The target is a DUF3783 domain-containing protein from *Caldisericum exile*, and the surface to be covered is mostly helical. One stretch offers Asn13, Glu14, Ile16, Val17, Met20, Gln21 and Lys24; another offers Glu56, Phe60, Lys61, Gln63 and Lys64. Between them lie Ile29 and Glu30, then the strand residues Val32, Phe34 and Thr36. It is a greasy strip edged with charge, lysines above all.

Target sequence: MAKKFLLLGNFTNEEIVKIMQKVKEVINIEDVIFATLTETVKEWKVKDWLKELEEEDAYFKKQKSNK

The binder is a nanobody, a single antibody domain that reaches its target mainly through three loops, CDR1, CDR2 and CDR3. Residues are numbered sequentially along each chain.

Starting binder sequence: EVQLVESGGGLVQAGGSLRLSCVASGIGDLSLAGAWYRQPPGNERDWVATISGALILYADSVKGRFTVSRDNAKNTLYLQMNSLEPEDTATYYCWDFALDIWGQGTLVTVSS

Modelled complex:
């Protein structure tokens, strides 16, 4: 199943939390990868950032499945 | 039928540390997205920290002092609280984002 990405830039932490609450009203948040734009990733190609996010998500989900 | 159970609260002196735990019981698992909230006596429930996979967010009032984490193998959400201050006194609740359920809370009292 293709993952949905929600990439957030220049929001405060309080705003991000409120945004996440609203997203769960619209879609299944288990299908969504939330990430923030950091100074580090600003220099990355988008494709490289998205690949990294997918790998992280898969890693965490495999840990749940193995238990 | 899934219940969240917080533990680890108690009485601690200012400057001290506590580690709170939240486990899911019953037949469900915690999602990858969870949060800690706190309700000071006589006040509204305030957001403290959120973890969603690799994304970790903190309220400004606890940033640098609290650390949220999870151990997926143990199906447990943690909140490590350091440099505690009397204003951190509250009932702490965990919340699972996908299940949209709360635990019953664990009381943290920080004395001077």
């Amino acid at each position: 199943m293709a993952k949905k990405f929600l990439l957030l830039g220049n929001f405060t932490n309080e705003e991000i939390v409120k945004i996440m609450q609203k997203v769960k009203e619209v879609i299944n948040i288990e299908d969504v990868i939330f990430a923030t734009l950091t100074e580090t990733v600003k220099e990355w190609k988008v494709k490289d950032w998205l690949k990294e996010l997918e790998e992280e998500d898969a890693y965490f989900k495999k840990q749940k499945s193995n238990k | 039928e899934v219940q969240l159970v917080e533990s680890g609260g108690g009485l601690v002196q200012a400057g001290g540390s506590l580690r709170l735990s939240c486990v899911a019981s019953g037949i469900g698992d915690l999602s990858l997205a969870g949060a800690w909230y706190r309700q000071p006596p006589g006040n509204e429930r305030d957001w403290v920290a959120t973890i969603s996979g690799a994304l970790i967010l903190y309220a400004d009032s606890v940033k640098g002092r609290f650390t949220v984490s999870r151990d997926n193998a143990k199906n447990t959400l943690y909140l490590q609280m350091n440099s505690l201050e009397p204003e951190d006194t509250a009932t702490y609740y965990c919340w699972d984002f996908a299940l949209d359920i709360w635990g019953q809370g664990t009381l943290v009292t920080v004395s001077s």

In this first template, CDR2 residues Leu55 and Leu57 lie against nonpolar parts of the target, CDR3 residue Trp95 covers the target's Gln21 and Lys24, and Asp100 pairs its negative charge with Lys24. Every structure and every binding effect described here is computed by a model; none is measured in the laboratory. Each mutant is compared with the template, the best design so far.

What happens if two CDR2 residues become proline, through the mutations T50P and G53P? Predicted affinity falls sharply, and the template stays as it is. In the template, Thr50 rests on the target's Met20, while Gly53 only grazes Phe60. The mutant has no reliably predicted placement on the target, so its contacts cannot explain the drop.

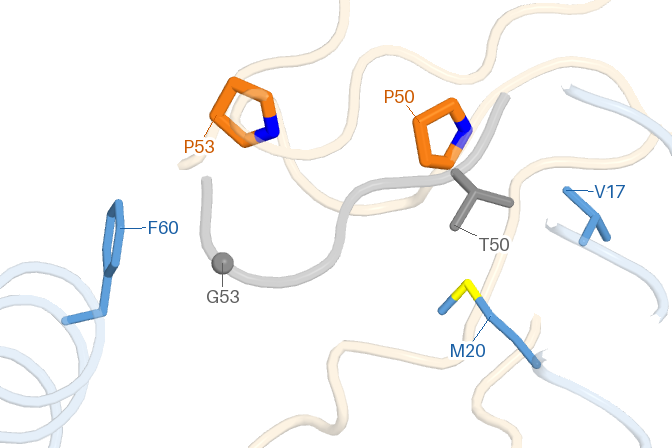
G53P and T50P, laid onto the earlier design's pose near the target's Val17, Met20 and Phe60, with old side chains gray, new ones orange and target residues blue. Dashes in these pictures mark polar contacts in a single prediction; the description keeps to bonds found in a majority of the models.

What if a larger aromatic residue enters CDR2 and a hydroxyl is added in CDR3, through S52Y and F97Y? This mutant is predicted to improve binding, and both mutations pass into the template. Ser52 makes only faint contact with the target's Met20 and Phe34. Tyr52 packs against both, and its side chain hydrogen-bonds to the backbone of Ile29 and Val32. Tyr97 keeps Met20 but gives up Ile29. A likely reason for the gain is that tyrosine at 52 offers both an aromatic surface and a polar group, though the two mutations are not separated.

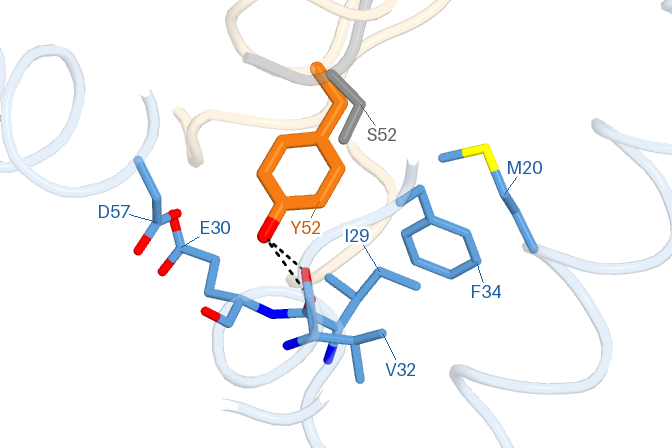
S52Y beside the target's Met20, Ile29, Val32 and Phe34.

Can CDR1 take a positive charge while CDR3 exchanges a negative one for an aromatic ring, as in S31K with D100Y? The pair is predicted to destabilize the complex strongly, so the template is unchanged. Ser31 sits against the target's Glu30, and Asp100 forms a salt bridge with Lys24. Tyrosine carries no negative charge to pair with that lysine, which may contribute to the loss. No dependable pose is available to show what either new residue does.

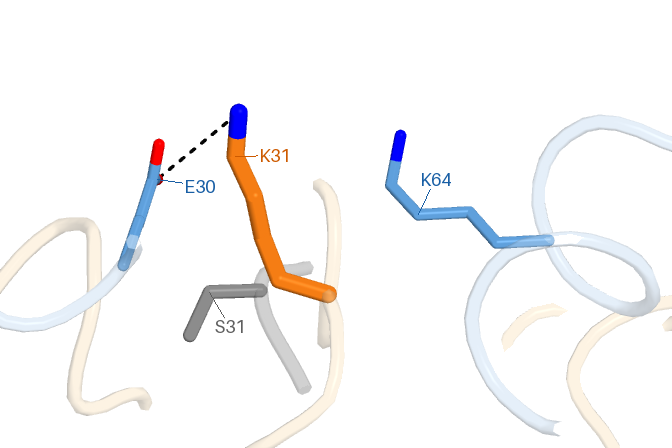
S31K beside the target's Glu30 and Lys64.

What do two CDR3 mutations, Y97H and D100W, do together? They are predicted to be highly deleterious, and the template is kept. Tyr97 packs on the target's Met20, and Asp100 again supplies the charge facing Lys24. Tryptophan is large but uncharged, so loss of the salt bridge is a plausible part of the cost. The share due to histidine is unknown, because the model does not settle on a pose.

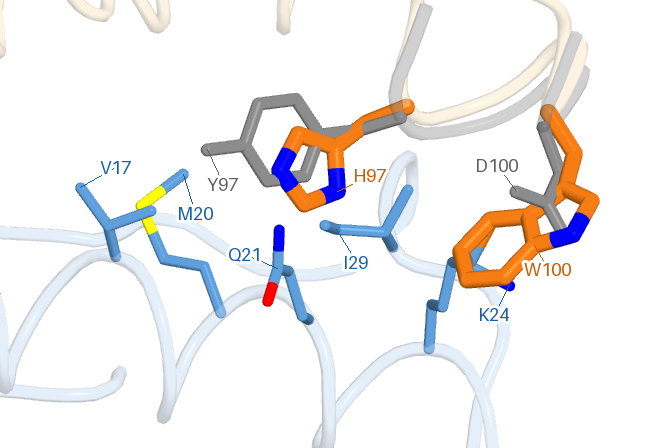
Y97H and D100W near the target's Met20, Gln21, Lys24 and Ile29.

How does CDR2 respond to L57F, which enlarges a nonpolar side chain, together with Y58G, which removes one? Predicted affinity decreases, and neither mutation is carried forward. Leu57 lies against the target's Asn13 and Ile16; Phe57 keeps both and adds Val17 and Met20. The hydrogen bond to Asn13 comes from the backbone of residue 58, so it survives the change to glycine. The modelled contacts therefore do not explain the decline. They do show that touching more residues need not mean stronger predicted binding.

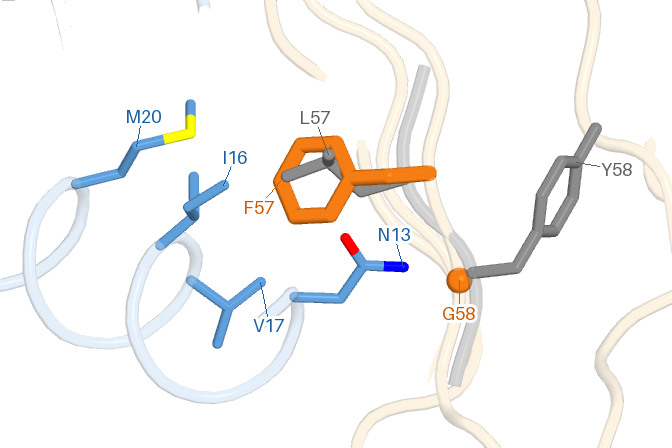
L57F and Y58G beside the target's Asn13, Ile16, Val17 and Met20.

What if one nonpolar residue grows in CDR1 and another shrinks in CDR2, through A33V and L55A? The mutant is predicted to impair binding severely, leaving the template in place. Ala33 has only marginal contact with the target's Ile29, and Leu55 lightly meets Met20, Phe34 and Thr36. Alanine offers less nonpolar surface than leucine, which may matter at 55. Without a trustworthy pose, however, the effects of the two positions cannot be told apart.

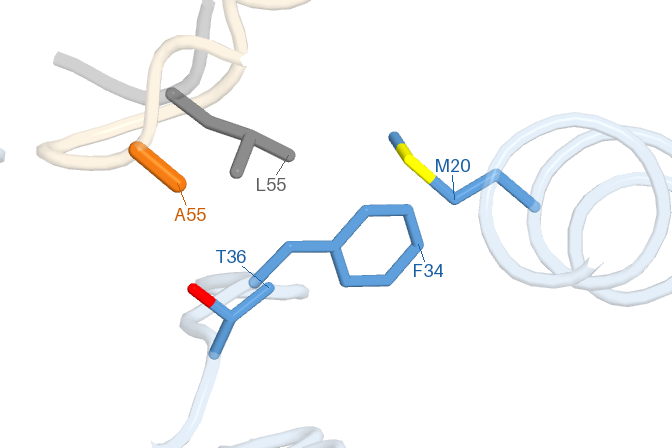
L55A beside the target's Met20, Phe34 and Thr36.

Can methionine replace leucine in CDR1 while CDR3 gains a negative charge, as in L32M with Y97D? Predicted affinity falls, and the template remains. Leu32 covers the target's Phe60, Lys61 and Lys64, and its backbone hydrogen-bonds to Glu30; Met32 retains only the packing on Lys61. Asp97 gives up Met20 for packing and a salt bridge with Lys24. Elsewhere, Thr50 loses Met20 and Trp95 loses Lys24. The new charge pairing apparently does not repay the lost contacts.

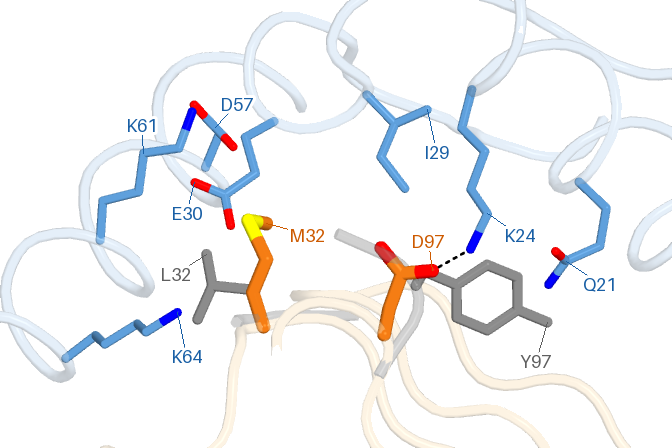
L32M and Y97D near the target's Lys24, Glu30, Lys61 and Lys64.

What follows from Y58Q in CDR2 and W95D in CDR3? The combination is predicted to be deleterious, so the template does not change. Gln58 preserves the backbone hydrogen bond to the target's Asn13. Trp95 packs on Lys24, whereas Asp95 merely skims Gln21 and Lys24 and forms no salt bridge. Aspartate is much smaller than tryptophan, a likely reason for the thinner contact. Leu32 also loses its packing on Lys64, so the decline may not come from position 95 alone.

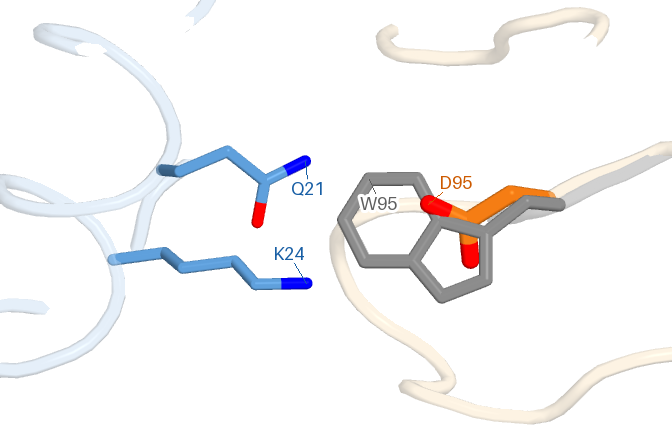
W95D beside the target's Gln21 and Lys24.

Do L30P in CDR1 and L55T in CDR2 suit the target? They are predicted to destabilize the complex, and the template is retained. Leu30 has only a glancing contact with the target's Lys64, and Pro30 has no lasting one. Thr55 lightly touches Phe34, Ala35 and Thr36 but no longer Met20, perhaps because it is smaller and more polar than leucine. The binder also loses hydrogen bonds from Leu32 to Glu30 and from Tyr37 to Gln21, along with Thr50's packing on Met20. New contacts from Asp29 to Lys64, and from Tyr97 to Met20's backbone and Lys24, do not offset the fall.

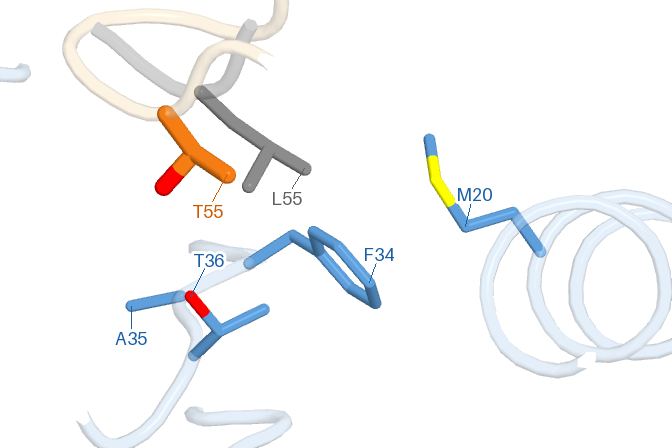
L55T beside the target's Met20, Phe34, Ala35 and Thr36.

What if CDR2 gains a small hydroxyl and CDR3 a flexible nonpolar chain, through A54S and Y97M? The mutant is predicted to be neutral, so the template is not replaced. Ala54 packs on the target's Glu56 and Phe60; Ser54 keeps Phe60 and hydrogen-bonds to Glu56. Met97 stays on Met20 and adds Lys24 and Ile29. Ala98 now reaches Glu30 and Asp100 packs on Lys24, but Thr50 leaves Met20. Gains and losses may cancel, though the contacts alone cannot prove it.

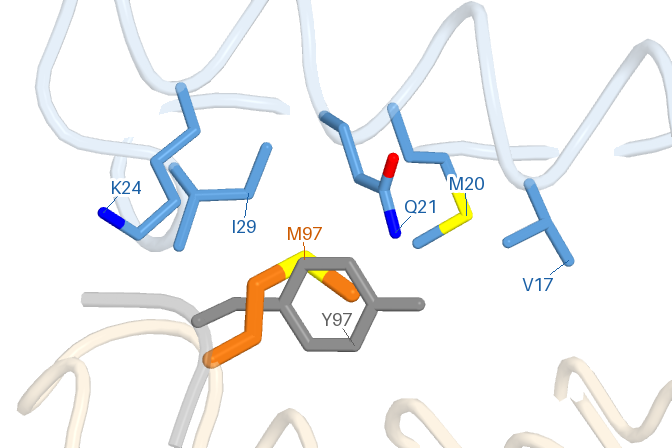
Y97M near the target's Met20, Gln21, Lys24 and Ile29.

Can position 54 in CDR2 hold a large aromatic residue while CDR3 carries a new negative charge, as in A54W with W95E? Predicted affinity drops, and both mutations are left behind. Trp54 keeps the target's Glu56 and Phe60 and adds Tyr59. Glu95 exchanges Trp95's packing on Lys24 for a salt bridge with it, plus a hydrogen bond to Gln21. Tyr97 gains Lys24 and Ile29 as well. Polar links at 95 may not replace the broad aromatic surface, but the pairing leaves the effect of Trp54 unresolved.

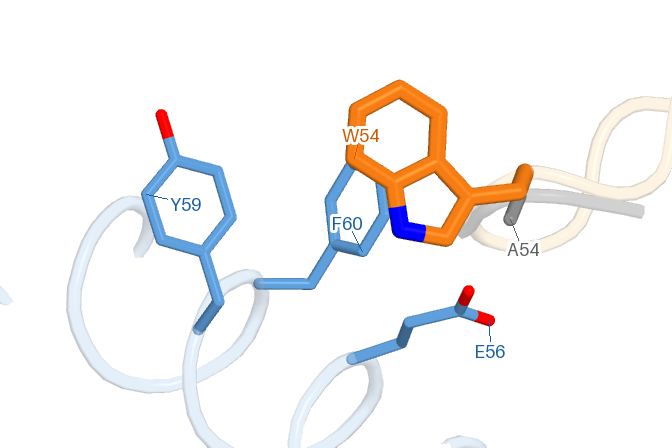
A54W beside the target's Glu56, Tyr59 and Phe60.

What happens when D29V removes a negative charge from CDR1 and Y97Q replaces an aromatic residue in CDR3? The pair is predicted to impair binding badly, and the template stands. Asp29 forms a salt bridge with the target's Lys67, which an uncharged valine cannot make. Tyr97 packs on Met20. Loss of the charge pair is one possible contributor, but the mutant's placement is too uncertain to reveal how glutamine behaves.

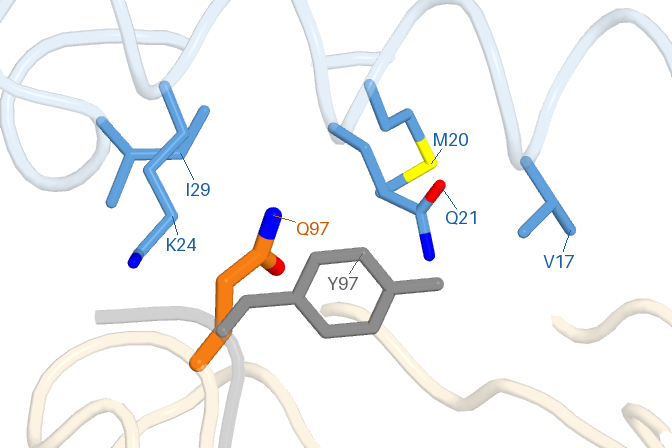
Y97Q near the target's Met20, Gln21, Lys24 and Ile29.

How does CDR2 fare with Y52P and L57V? The mutant is predicted to be strongly deleterious, so the template keeps Tyr52 and Leu57. Tyr52 packs on the target's Met20 and Phe34 and hydrogen-bonds through its side chain to the backbone of Ile29 and Val32. Proline has neither the aromatic ring nor the hydroxyl, a reasonable explanation for part of the loss. Leu57 contacts Asn13 and Ile16, but no secure pose shows what Val57 retains.

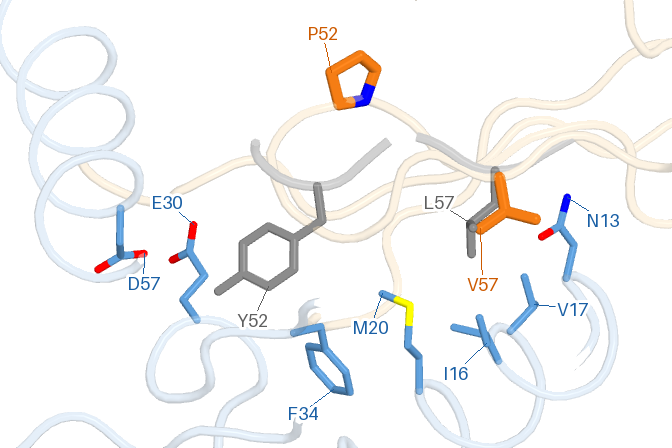
Y52P and L57V, laid onto the earlier design's pose near the target's Asn13, Ile16, Met20 and Phe34.

What does Y97M do when it is paired with A59M, at the end of CDR2? Predicted affinity rises, and both mutations enter the template. Met97 packs on the target's Met20, Lys24 and Ile29, a wider nonpolar contact that may help. Ala59 only brushes Glu14, and Met59 keeps no stable contact at all. Asn72, in the framework, gains Lys67; Ala98 gains Glu30; Asp100 packs on Lys24; Thr50 loses Met20. Since Y97M is neutral beside A54S, the benefit cannot be assigned to it alone, and the contacts do not show how Met59 might contribute.

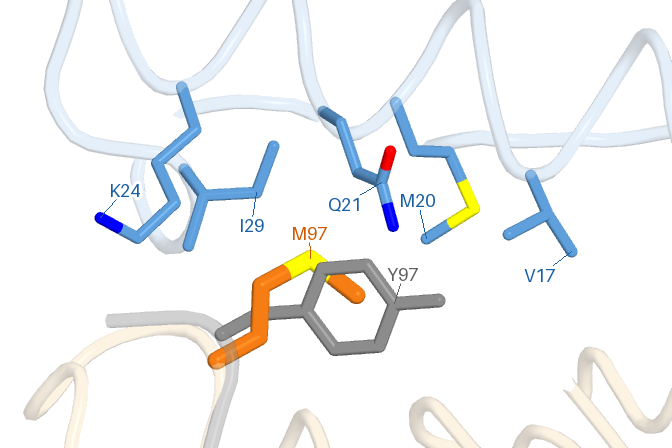
Y97M near the target's Met20, Gln21, Lys24 and Ile29, in the mutant that also carries A59M.

What if S31T adds a methyl group in CDR1 and L57V trims a nonpolar side chain in CDR2? Predicted affinity decreases greatly, and the template is preserved. Thr31 packs more firmly on the target's Glu30, but the shorter Val57 keeps Asn13 and loses Ile16. Asp29 also loses its salt bridge with Lys67, and Leu32 loses both its backbone hydrogen bond to Glu30 and its packing on Lys64. New contacts from Tyr52 to Val32 and Asn72 to Gln63 do not compensate.

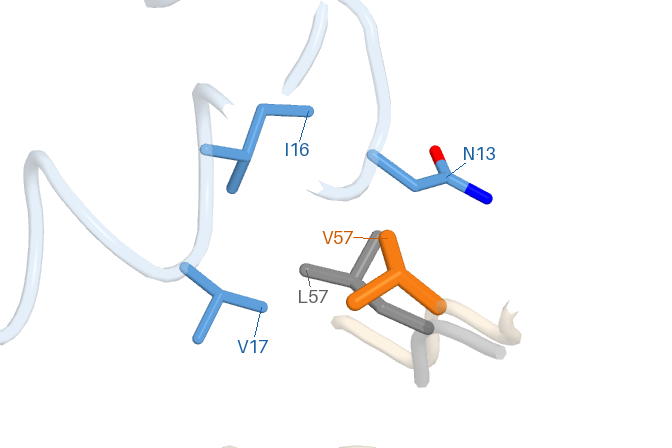
L57V beside the target's Asn13, Ile16 and Val17.

How does the template respond to G34L in CDR1 and A54P in CDR2? The mutant is predicted to be beneficial, and both mutations are carried forward. Neither Gly34 nor Leu34 has a steady contact with the target. Pro54 packs on the target's Glu56 and Phe60, just as Ala54 does. The contacts thus leave the gain unexplained, and nothing here separates one mutation from the other.

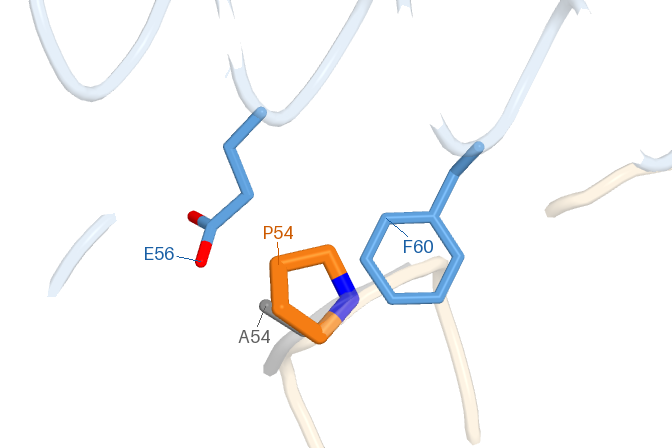
A54P beside the target's Glu56 and Phe60.

Can L32D put a negative charge in CDR1 near the target's lysines while M59A restores alanine in CDR2? The change is predicted to destabilize the complex, so the template is again unaltered. Asp32 keeps the backbone hydrogen bond to Glu30 and forms salt bridges with Lys61 and Lys64, but it loses the packing on Phe60 and Lys61. It also brings a negative charge close to Glu30, and that repulsion may offset some of the gain. Ala59, like Met59, makes only slight contact with Glu14.

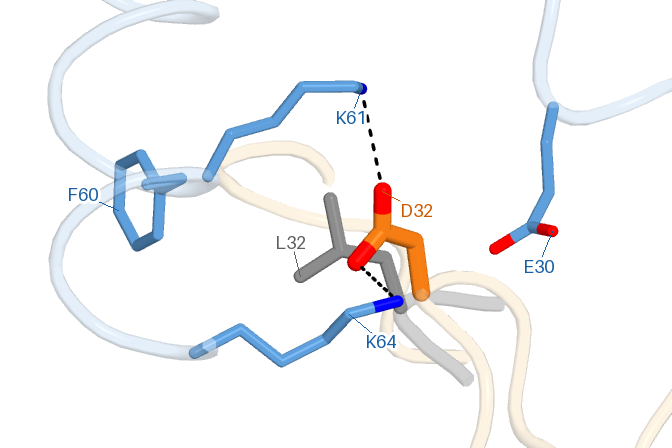
L32D beside the target's Glu30, Phe60, Lys61 and Lys64.

Which design is the overall best? It is the template carrying S52Y, G34L, A54P, A59M and, at position 97, methionine in place of the original phenylalanine. Its predicted affinity is far higher than the starting design's, although the model is only moderately confident in the interface.

Final binder sequence: EVQLVESGGGLVQAGGSLRLSCVASGIGDLSLALAWYRQPPGNERDWVATIYGPLILYMDSVKGRFTVSRDNAKNTLYLQMNSLEPEDTATYYCWDMALDIWGQGTLVTVSS

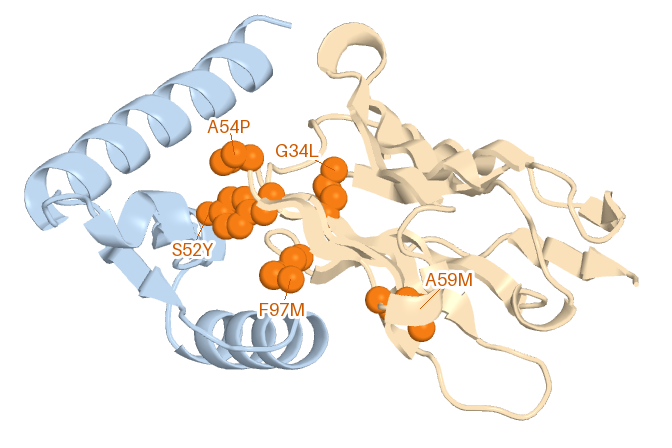
The whole final complex, with the target pale blue, the binder pale orange and the side chains that differ from the start shown as orange spheres.

So what does this target want from a binder? The predictions favor nonpolar side chains over its greasy strip: leucine at 57 for Asn13 and Ile16, leucine at 55 near Met20, and leucine at 32 over Phe60 and the neighboring lysines. Tyrosine at 52 appears to suit Met20 and Phe34 while also bonding to the strand's backbone. At 97, methionine looks suitable, whereas mutants with histidine, aspartate or glutamine there all fare worse.

Charge seems to help in particular places. Aspartate at 100 faces Lys24, and both mutants that replace it with an aromatic residue lose heavily; aspartate at 29 can pair with Lys67. Yet new acids at 32, 95 and 97 form or approach lysine contacts without any predicted benefit, so tryptophan at 95 and leucine at 32 are the safer choices. Position 54 accepts proline or serine in mutants that hold or improve predicted affinity, while the tryptophan mutant declines. It also seems prudent to avoid proline at 50 or 52.

These lessons stay tentative, because every mutant changes two positions at once. What the predictions favor overall is keeping the well-packed nonpolar core and the Asp100 charge pair, and not counting extra contacts as proof of a better binder.